The target is the Mur ligase C-terminal domain-containing protein from a Flavobacteriales bacterium; the binder is a nanobody, numbered sequentially along its chain.

Target sequence: MDNETLHRLTAARNAADLVRARSRALGELVSAPHRLEFTGTLRGVEYINDSKATYLDASLAAIAAIEKPVVWITGALPEDARHEGVRSFLHEHLSALVLFGAEGAERVEELRPWMEQVYHATELRTAVFLAHELARSGDVVLFSPACPSGEGFANYEERGHAFKRMVRDL

Starting nanobody sequence: QVQLVQSGGGLVQAGGSLRLSCAASVRVSSLYFIGWYRQAPGKQRELVADINRDGIENYADSGKGRFTISRDNAKNTVYLQMNRLKPEDTAVYYCHALLISGEATEAWGQGTQVTVSS

Predicted complex (target, then binder):
Amino acid sequence: MDNETLHRLTAARNAADLVRARSRALGELVSAPHRLEFTGTLRGVEYINDSKATYLDASLAAIAAIEKPVVWITGALPEDARHEGVRSFLHEHLSALVLFGAEGAERVEELRPWMEQVYHATELRTAVFLAHELARSGDVVLFSPACPSGEGFANYEERGHAFKRMVRDL
Amino acid sequence: QVQLVQSGGGLVQAGGSLRLSCAASVRVSSLYFIGWYRQAPGKQRELVADINRDGIENYADSGKGRFTISRDNAKNTVYLQMNRLKPEDTAVYYCHALLISGEATEAWGQGTQVTVSS
Repeated sequence: MDNETLHRLTAARNAADLVRARSRALGELVSAPHRLEFTGTLRGVEYINDSKATYLDASLAAIAAIEKPVVWITGALPEDARHEGVRSFLHEHLSALVLFGAEGAERVEELRPWMEQVYHATELRTAVFLAHELARSGDVVLFSPACPSGEGFANYEERGHAFKRMVRDL
Repeated sequence: QVQLVQSGGGLVQAGGSLRLSCAASVRVSSLYFIGWYRQAPGKQRELVADINRDGIENYADSGKGRFTISRDNAKNTVYLQMNRLKPEDTAVYYCHALLISGEATEAWGQGTQVTVSS
């Protein structure tokens, strides 16, 4: 296992623990817009907007902070996902992975031998609807794109607002 | 696995109308949703309208009140009626659908040009 990968996973868990401790200390969940922002619950599935996650470590921290099975919507598959440490982490925490964007169909097929529930959609809206169909009661649908906002959105705030609108349309 | 074949489109004067068609290789009533996106030169691709399995229609603000989506289950075809066209509606229109049947299948049509002259 790559030492850099281990450091990323350790940092993600530490950050998640601090976020949870602060939330409990306040007595109510207090979140910044677009950072682990609760969006709603539909048929026992929670929807969380983490559009502020513009790189992998931010998304790993978000996944680590969620103590429920995660359906992860991501805009990029990190190259580190080929490392055993990252694979093991994702396998333990994810019930499904949905990659969105113009490219990625071939990338998700490379993951299928070790992760059965891997999907691709070209549009974020399609990815959100697909995640909704995949999720079971008790799951969390996490929008944590692990990439900068692309040509589809001027910034991560517009991307996060778009996600919230798409959830309302479910 | 899902094939979408588009027809319609073309050149029209501002204020005119066009109807776009999209024929599916599977029953359109089985699609989770089907509809249109459009992309103008230099612009981001955007949703225009779609209709879901339950027959619920969704419209983007840009065409609301002027565009109507409809589904003909007997012909396996979805139509986009576009009225009172404006030069700003000039774009390539893409039929788009999602089928979920054990596996998820996203499909795109080949695109059709709509040009609205002033």

Everything said here about structure or binding comes from a model's prediction; none of it was measured at the bench.

Would you expect threonine in place of Asn58 to loosen this binder's hold on the target? No, the mutation is predicted to tighten it, and the mutant becomes the new parent sequence. Residue 58 sits in CDR2, the nanobody's second binding loop. Asn58 only grazes the target's Arg125; Thr58 makes similarly light contact with Arg125 and also reaches the target's Asp169. That is a small change in contacts, so it explains the gain only in part.

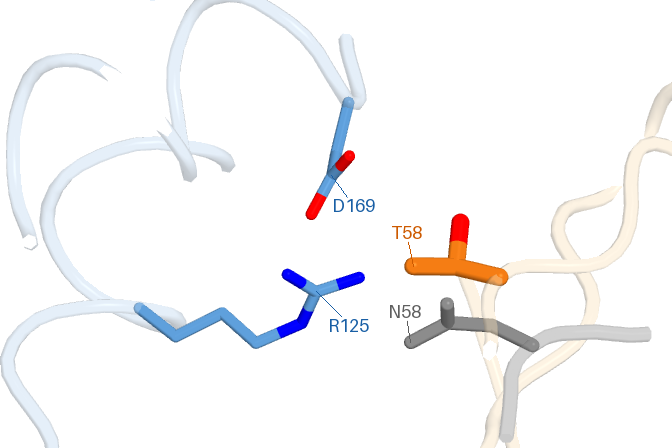
Threonine in place of Asn58, drawn with the target's Arg125 and Asp169; the old side chain is gray, the new one orange and the target's residues blue. Here and below, any dashes link polar atoms that lie close in one sampled model; the text goes by what most predictions agree on, which may be fewer bonds.

Explain how aspartate in place of Thr58 changes binding to the target. It is predicted to erode binding badly, so the parent sequence stays as it is. Thr58 lies lightly against the target's Arg125 and Asp169. With Asp58, the model no longer settles on a reliable placement of the nanobody, so there are no new contacts to read. A likely reason is charge: the mutation puts a second negative group close to the target's own Asp169, and like charges repel.

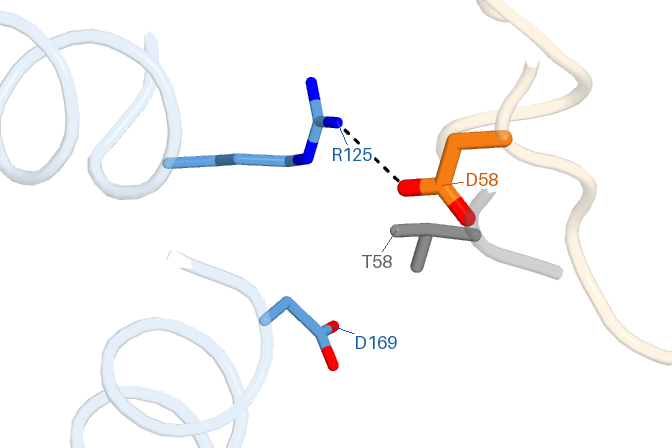
Aspartate in place of Thr58, near the target's Arg125 and Asp169.

Does the mutant with phenylalanine in place of Tyr32 bind the target less well than the parent sequence? Yes, less well by prediction, and the mutation is not kept. Tyr32 is in CDR1, the first binding loop, where it rests against the target's Phe129 and Glu133. Phenylalanine is the same ring without the hydroxyl, yet the model loses confidence in how the two proteins fit together. The parent's contacts show no hydrogen bond from that hydroxyl, so they don't explain the drop.

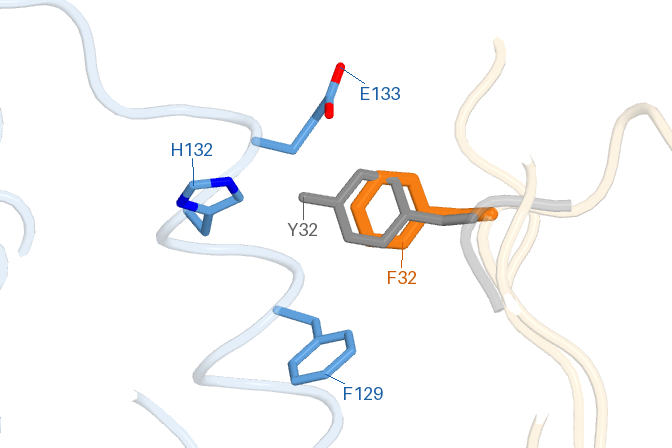
Phenylalanine in place of Tyr32, with the target's Phe129, His132 and Glu133.

How would leucine in place of Ala104 change the binder's engagement with the target? It is predicted to weaken engagement severely, and the parent sequence is unchanged. Ala104 belongs to CDR3, the third binding loop, and its small side chain nestles against the target's Tyr119 and Leu130. Leu104 is just as greasy but much bulkier, and the model can't place the complex with any certainty. The probable trouble is size: a spot that takes a methyl group may have no room for a larger side chain.

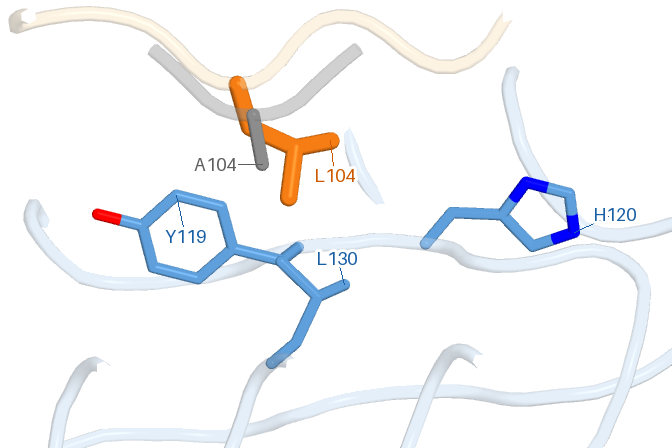
Leucine in place of Ala104, beside the target's Tyr119, His120 and Leu130.

What happens to binding if we go with leucine in place of Phe33? It improves by a wide margin in the prediction, and the mutant becomes the parent sequence. Phe33, in CDR1, touches the target's Thr126 and Phe129. Leu33 keeps Phe129 and gives up Thr126, but the binder's His96, in CDR3, now takes up contact with Thr126. One reading is that the smaller side chain leaves space for His96 to move in while still offering Phe129 a greasy partner.

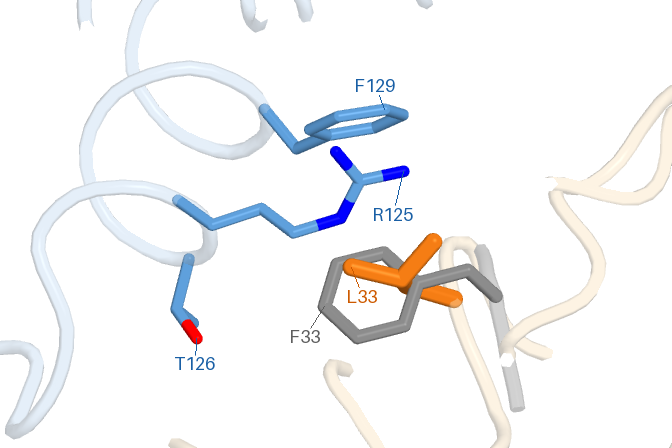
Leucine in place of Phe33, with the target's Arg125, Thr126 and Phe129.

Would you expect isoleucine in place of Glu57 to loosen this binder's hold on the target? No, the predicted hold is about the same, and the parent sequence carries on without the mutation. Glu57 is in CDR2 but has no lasting contact with the target, and neither does Ile57. Swapping a charged side chain for a greasy one probably matters little here because the residue isn't part of the interface.

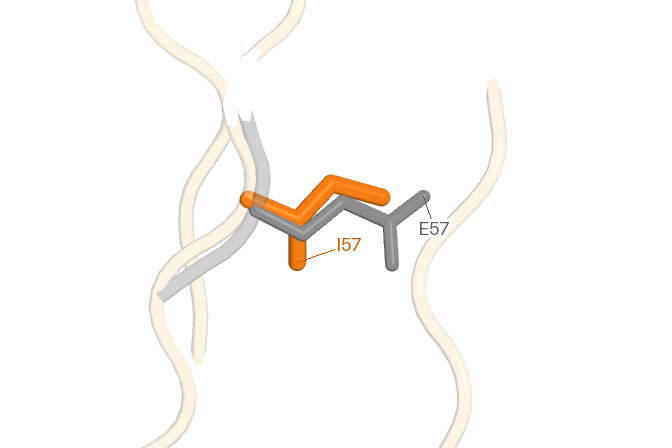
Isoleucine in place of Glu57, with no target residue close enough to be drawn.

Explain how phenylalanine in place of Glu106 changes binding to the target. It is expected to erode binding drastically, so the mutation is dropped. Glu106, in CDR3, lies against the target's Ala121, Thr122 and Thr126, and its side chain hydrogen-bonds to Thr122, at the backbone as well as the side chain. With Phe106 the model finds no dependable arrangement. Phenylalanine's side chain can't form those hydrogen bonds, which is the likeliest reason for the loss.

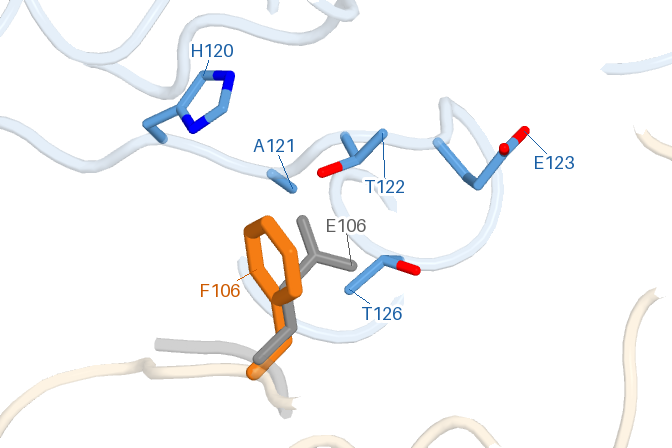
Phenylalanine in place of Glu106, laid onto the parent's pose, with the target's His120, Ala121, Thr122, Glu123 and Thr126.

Does the mutant with glutamate in place of Asp50 bind the target less well than the parent sequence? Yes, far less well in the prediction, and the parent sequence keeps its aspartate. Asp50, in CDR2, forms a salt bridge with the target's Arg125. Glu50 forms one too, so the charge pairing survives. What disappears is a contact elsewhere, between the binder's Leu98 and the target's Phe129. Perhaps the extra length of glutamate shifts the fit slightly, but the contacts alone don't account for so large a fall.

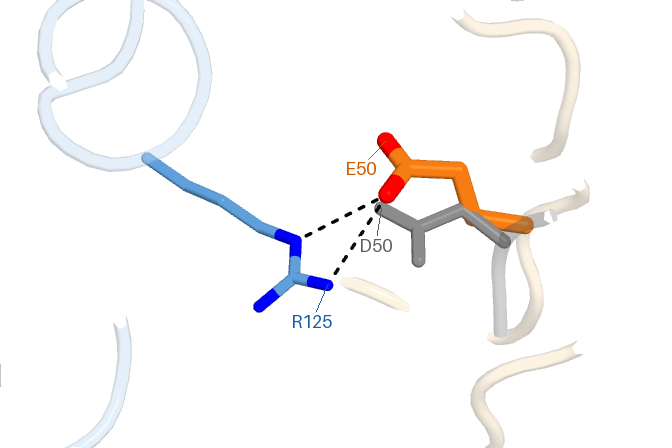
Glutamate in place of Asp50, with the target's Arg125.

How would valine in place of Tyr32, together with leucine in place of Asp50, change the binder's engagement with the target? Engagement is predicted to stay roughly the same, and neither mutation is carried forward. Val32 touches the target's Phe129 and Glu133, where Tyr32 touched only Glu133. Leu50 trades the salt bridge with Arg125 for simple packing against it, and Thr58 loses its hydrogen bond and contact with that same arginine. Gains and losses may cancel out, though the pair can't tell us what either mutation does alone.

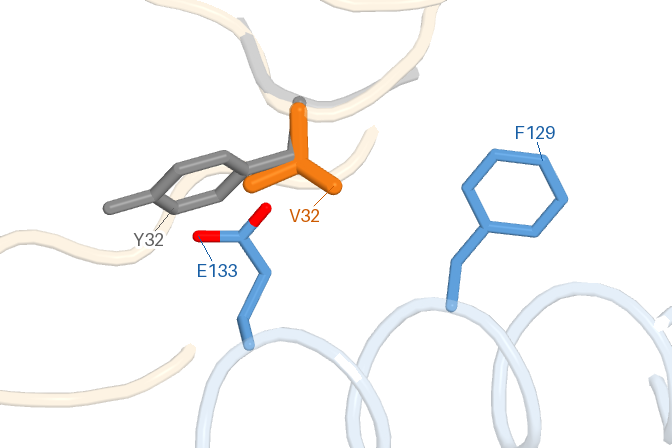
Valine in place of Tyr32, from the mutant that also changes Asp50, with the target's Phe129 and Glu133.

What happens to binding if we go with tyrosine in place of Asp50 and proline in place of Leu98? Binding gets much weaker, according to the model, and the parent sequence stands. Asp50 holds its salt bridge with the target's Arg125, while Leu98, in CDR3, sits against Thr126, Phe129 and Leu130. In the double mutant neither new residue can be placed with confidence. Proline stiffens the backbone and may distort the CDR3 loop, but the two mutations came together, so the blame can't be divided.

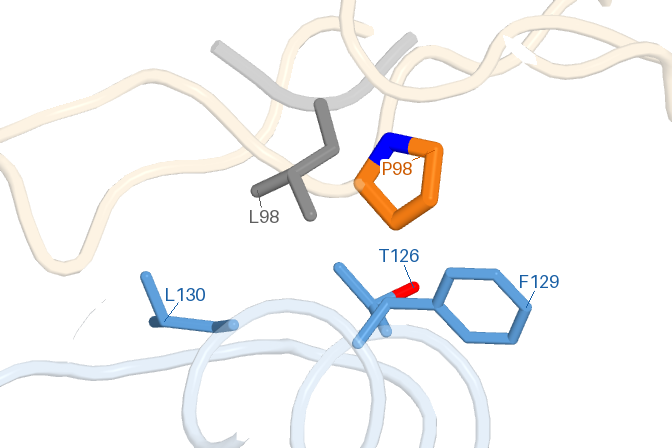
Proline in place of Leu98, from the mutant that also changes Asp50, laid onto the parent's pose with the target's Thr126, Phe129 and Leu130.

Would you expect isoleucine in place of Leu98 to loosen this binder's hold on the target? Yes, it is predicted to loosen a great deal, and the leucine stays. Leu98 touches the target's Thr126, Phe129 and Leu130; Ile98 keeps only Thr126. Two neighbours suffer as well: His96 lets go of Thr126, and Ala104 lets go of Tyr119. The two side chains are equally greasy and equal in size, so the difference presumably lies in their shape.

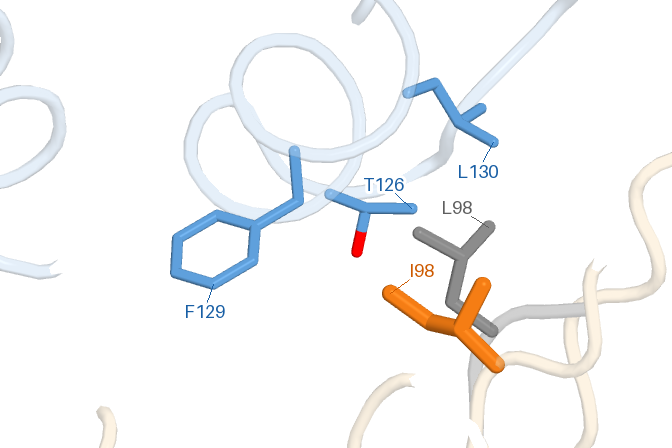
Isoleucine in place of Leu98, with the target's Thr126, Phe129 and Leu130.

Explain how arginine in place of Ile56, combined with proline in place of Gly102, changes binding to the target. The pair is predicted to boost binding, and both mutations enter the parent sequence. Ile56, in CDR2, has no steady contact with the target. Arg56 reaches across to hydrogen-bond with the backbone of Arg168 and Leu170 and lies against Asp169, whose negative charge should suit it. Residue 102, in CDR3, touches nothing before or after. Nearby, Ala104 loses Tyr119 and Leu130, while Thr105 picks up Leu130. The new contacts point to arginine, but proline's share is unknown.

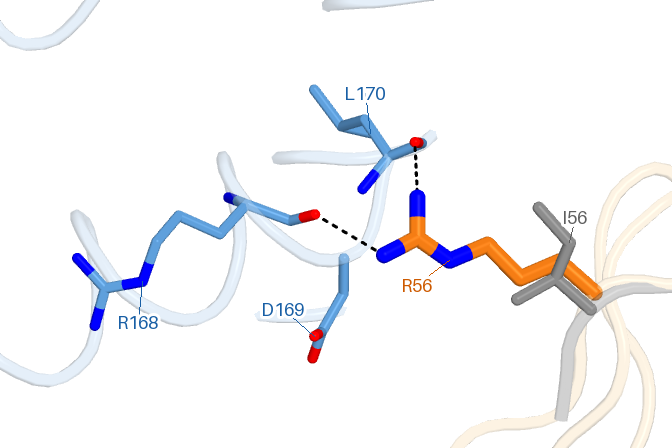
Arginine in place of Ile56, from the mutant that also changes Gly102, with the target's Arg168, Asp169 and Leu170.

Does the mutant with glycine in place of Asp50 bind the target less well than the parent sequence? Yes, less well in the model's estimate, and the mutation is set aside. Asp50 makes a salt bridge with the target's Arg125. Gly50 has no side chain to offer and no steady contact with the target at all. Leaving Arg125 without a partner at this position is the natural explanation.

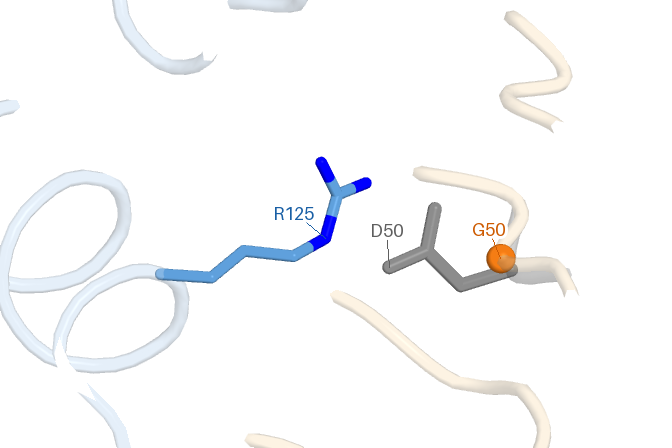
Glycine in place of Asp50, with the target's Arg125.

How would histidine in place of Glu106 change the binder's engagement with the target? The prediction is a severe weakening, so the parent sequence keeps Glu106. That glutamate touches the target's Ala121 and Thr122 and hydrogen-bonds to Thr122 through both backbone and side chain. Histidine is polar and can hydrogen-bond in principle, yet the model reaches no trustworthy pose with it. It lacks glutamate's negatively charged carboxylate, which may be what this spot depends on.

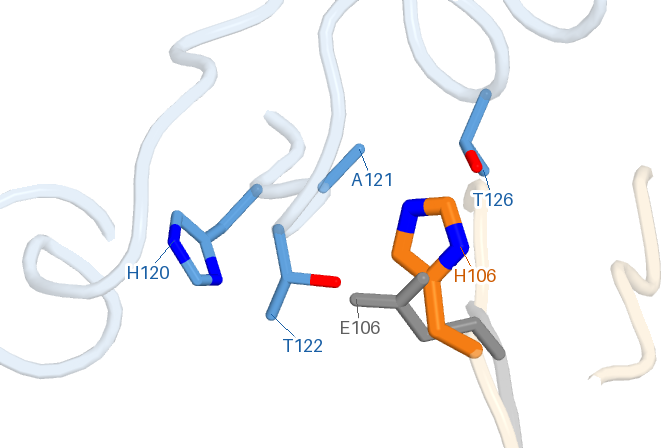
Histidine in place of Glu106, laid onto the parent's pose, with the target's His120, Ala121, Thr122 and Thr126.

What happens to binding if we go with asparagine in place of Tyr32 and glutamine in place of Leu98? It becomes far weaker by prediction, and neither mutation is kept. On paper the contacts look healthy: Asn32 still touches the target's Glu133, and Gln98 still touches Thr126, Phe129 and Leu130 while adding a hydrogen bond to the backbone of Thr126. Thr105 even gains Tyr119 and a hydrogen bond to the backbone of His120. A polar side chain against greasy Phe129 and Leu130 may be costly, but the pair doesn't show which mutation does the harm.

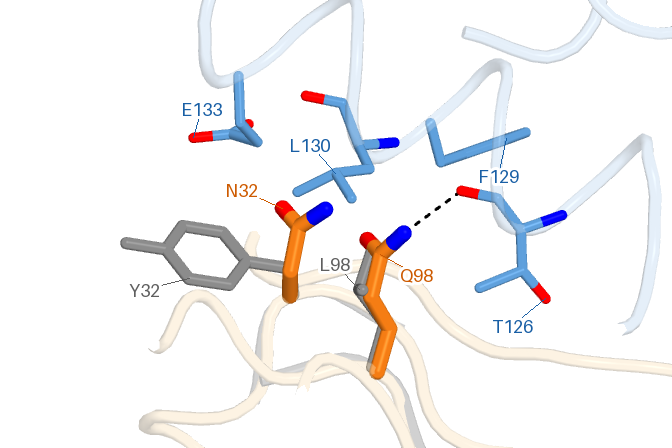
Glutamine in place of Leu98 and asparagine in place of Tyr32, with the target's Thr126, Phe129, Leu130 and Glu133.

Would you expect alanine in place of Thr58 to loosen this binder's hold on the target? No, the hold is predicted to be about the same, and the parent sequence keeps its threonine. Thr58 hydrogen-bonds to the target's Arg125 and rests against it. Ala58 loses both contacts and touches Asp169 instead, while Arg56 loses its own contact with Asp169. The hydrogen bond from Thr58 therefore seems to add little overall.

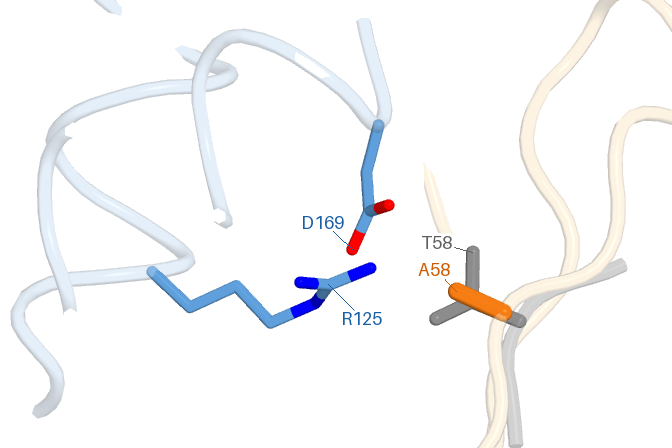
Alanine in place of Thr58, with the target's Arg125 and Asp169.

The best design overall is the parent sequence as it now stands, with Leu33, Arg56, Thr58 and Pro102. It is predicted to bind far better than the starting nanobody.

Final nanobody sequence: QVQLVQSGGGLVQAGGSLRLSCAASVRVSSLYLIGWYRQAPGKQRELVADINRDGRETYADSGKGRFTISRDNAKNTVYLQMNRLKPEDTAVYYCHALLISPEATEAWGQGTQVTVSS

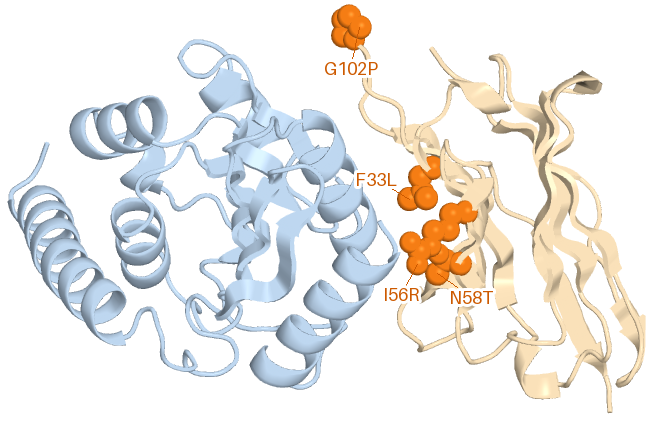
The whole final complex, with the target in pale blue, the binder in pale orange and the side chains that differ from the start shown as orange spheres.

So what does this target want from a binder? The predictions favor a greasy centre with well-placed charges around it. At position 98, keep leucine against Thr126, Phe129 and Leu130: isoleucine alone fares far worse, and proline and glutamine fail in pairs. At position 33, leucine suits Phe129 better than phenylalanine does. Position 104 favors a small side chain over leucine.

Position 106 calls for glutamate facing Thr122, since both phenylalanine and histidine do badly. Position 50 favors aspartate opposite Arg125. Glycine is worse and glutamate much worse, although leucine holds up alongside valine at position 32, so the salt bridge isn't strictly essential. Tyrosine remains the safer choice at 32, because phenylalanine alone does worse.

Near Asp169, arginine at position 56 looks helpful, with the caution that it arrived together with proline at 102. Position 58 accepts threonine or alanine, but avoid a negative charge there.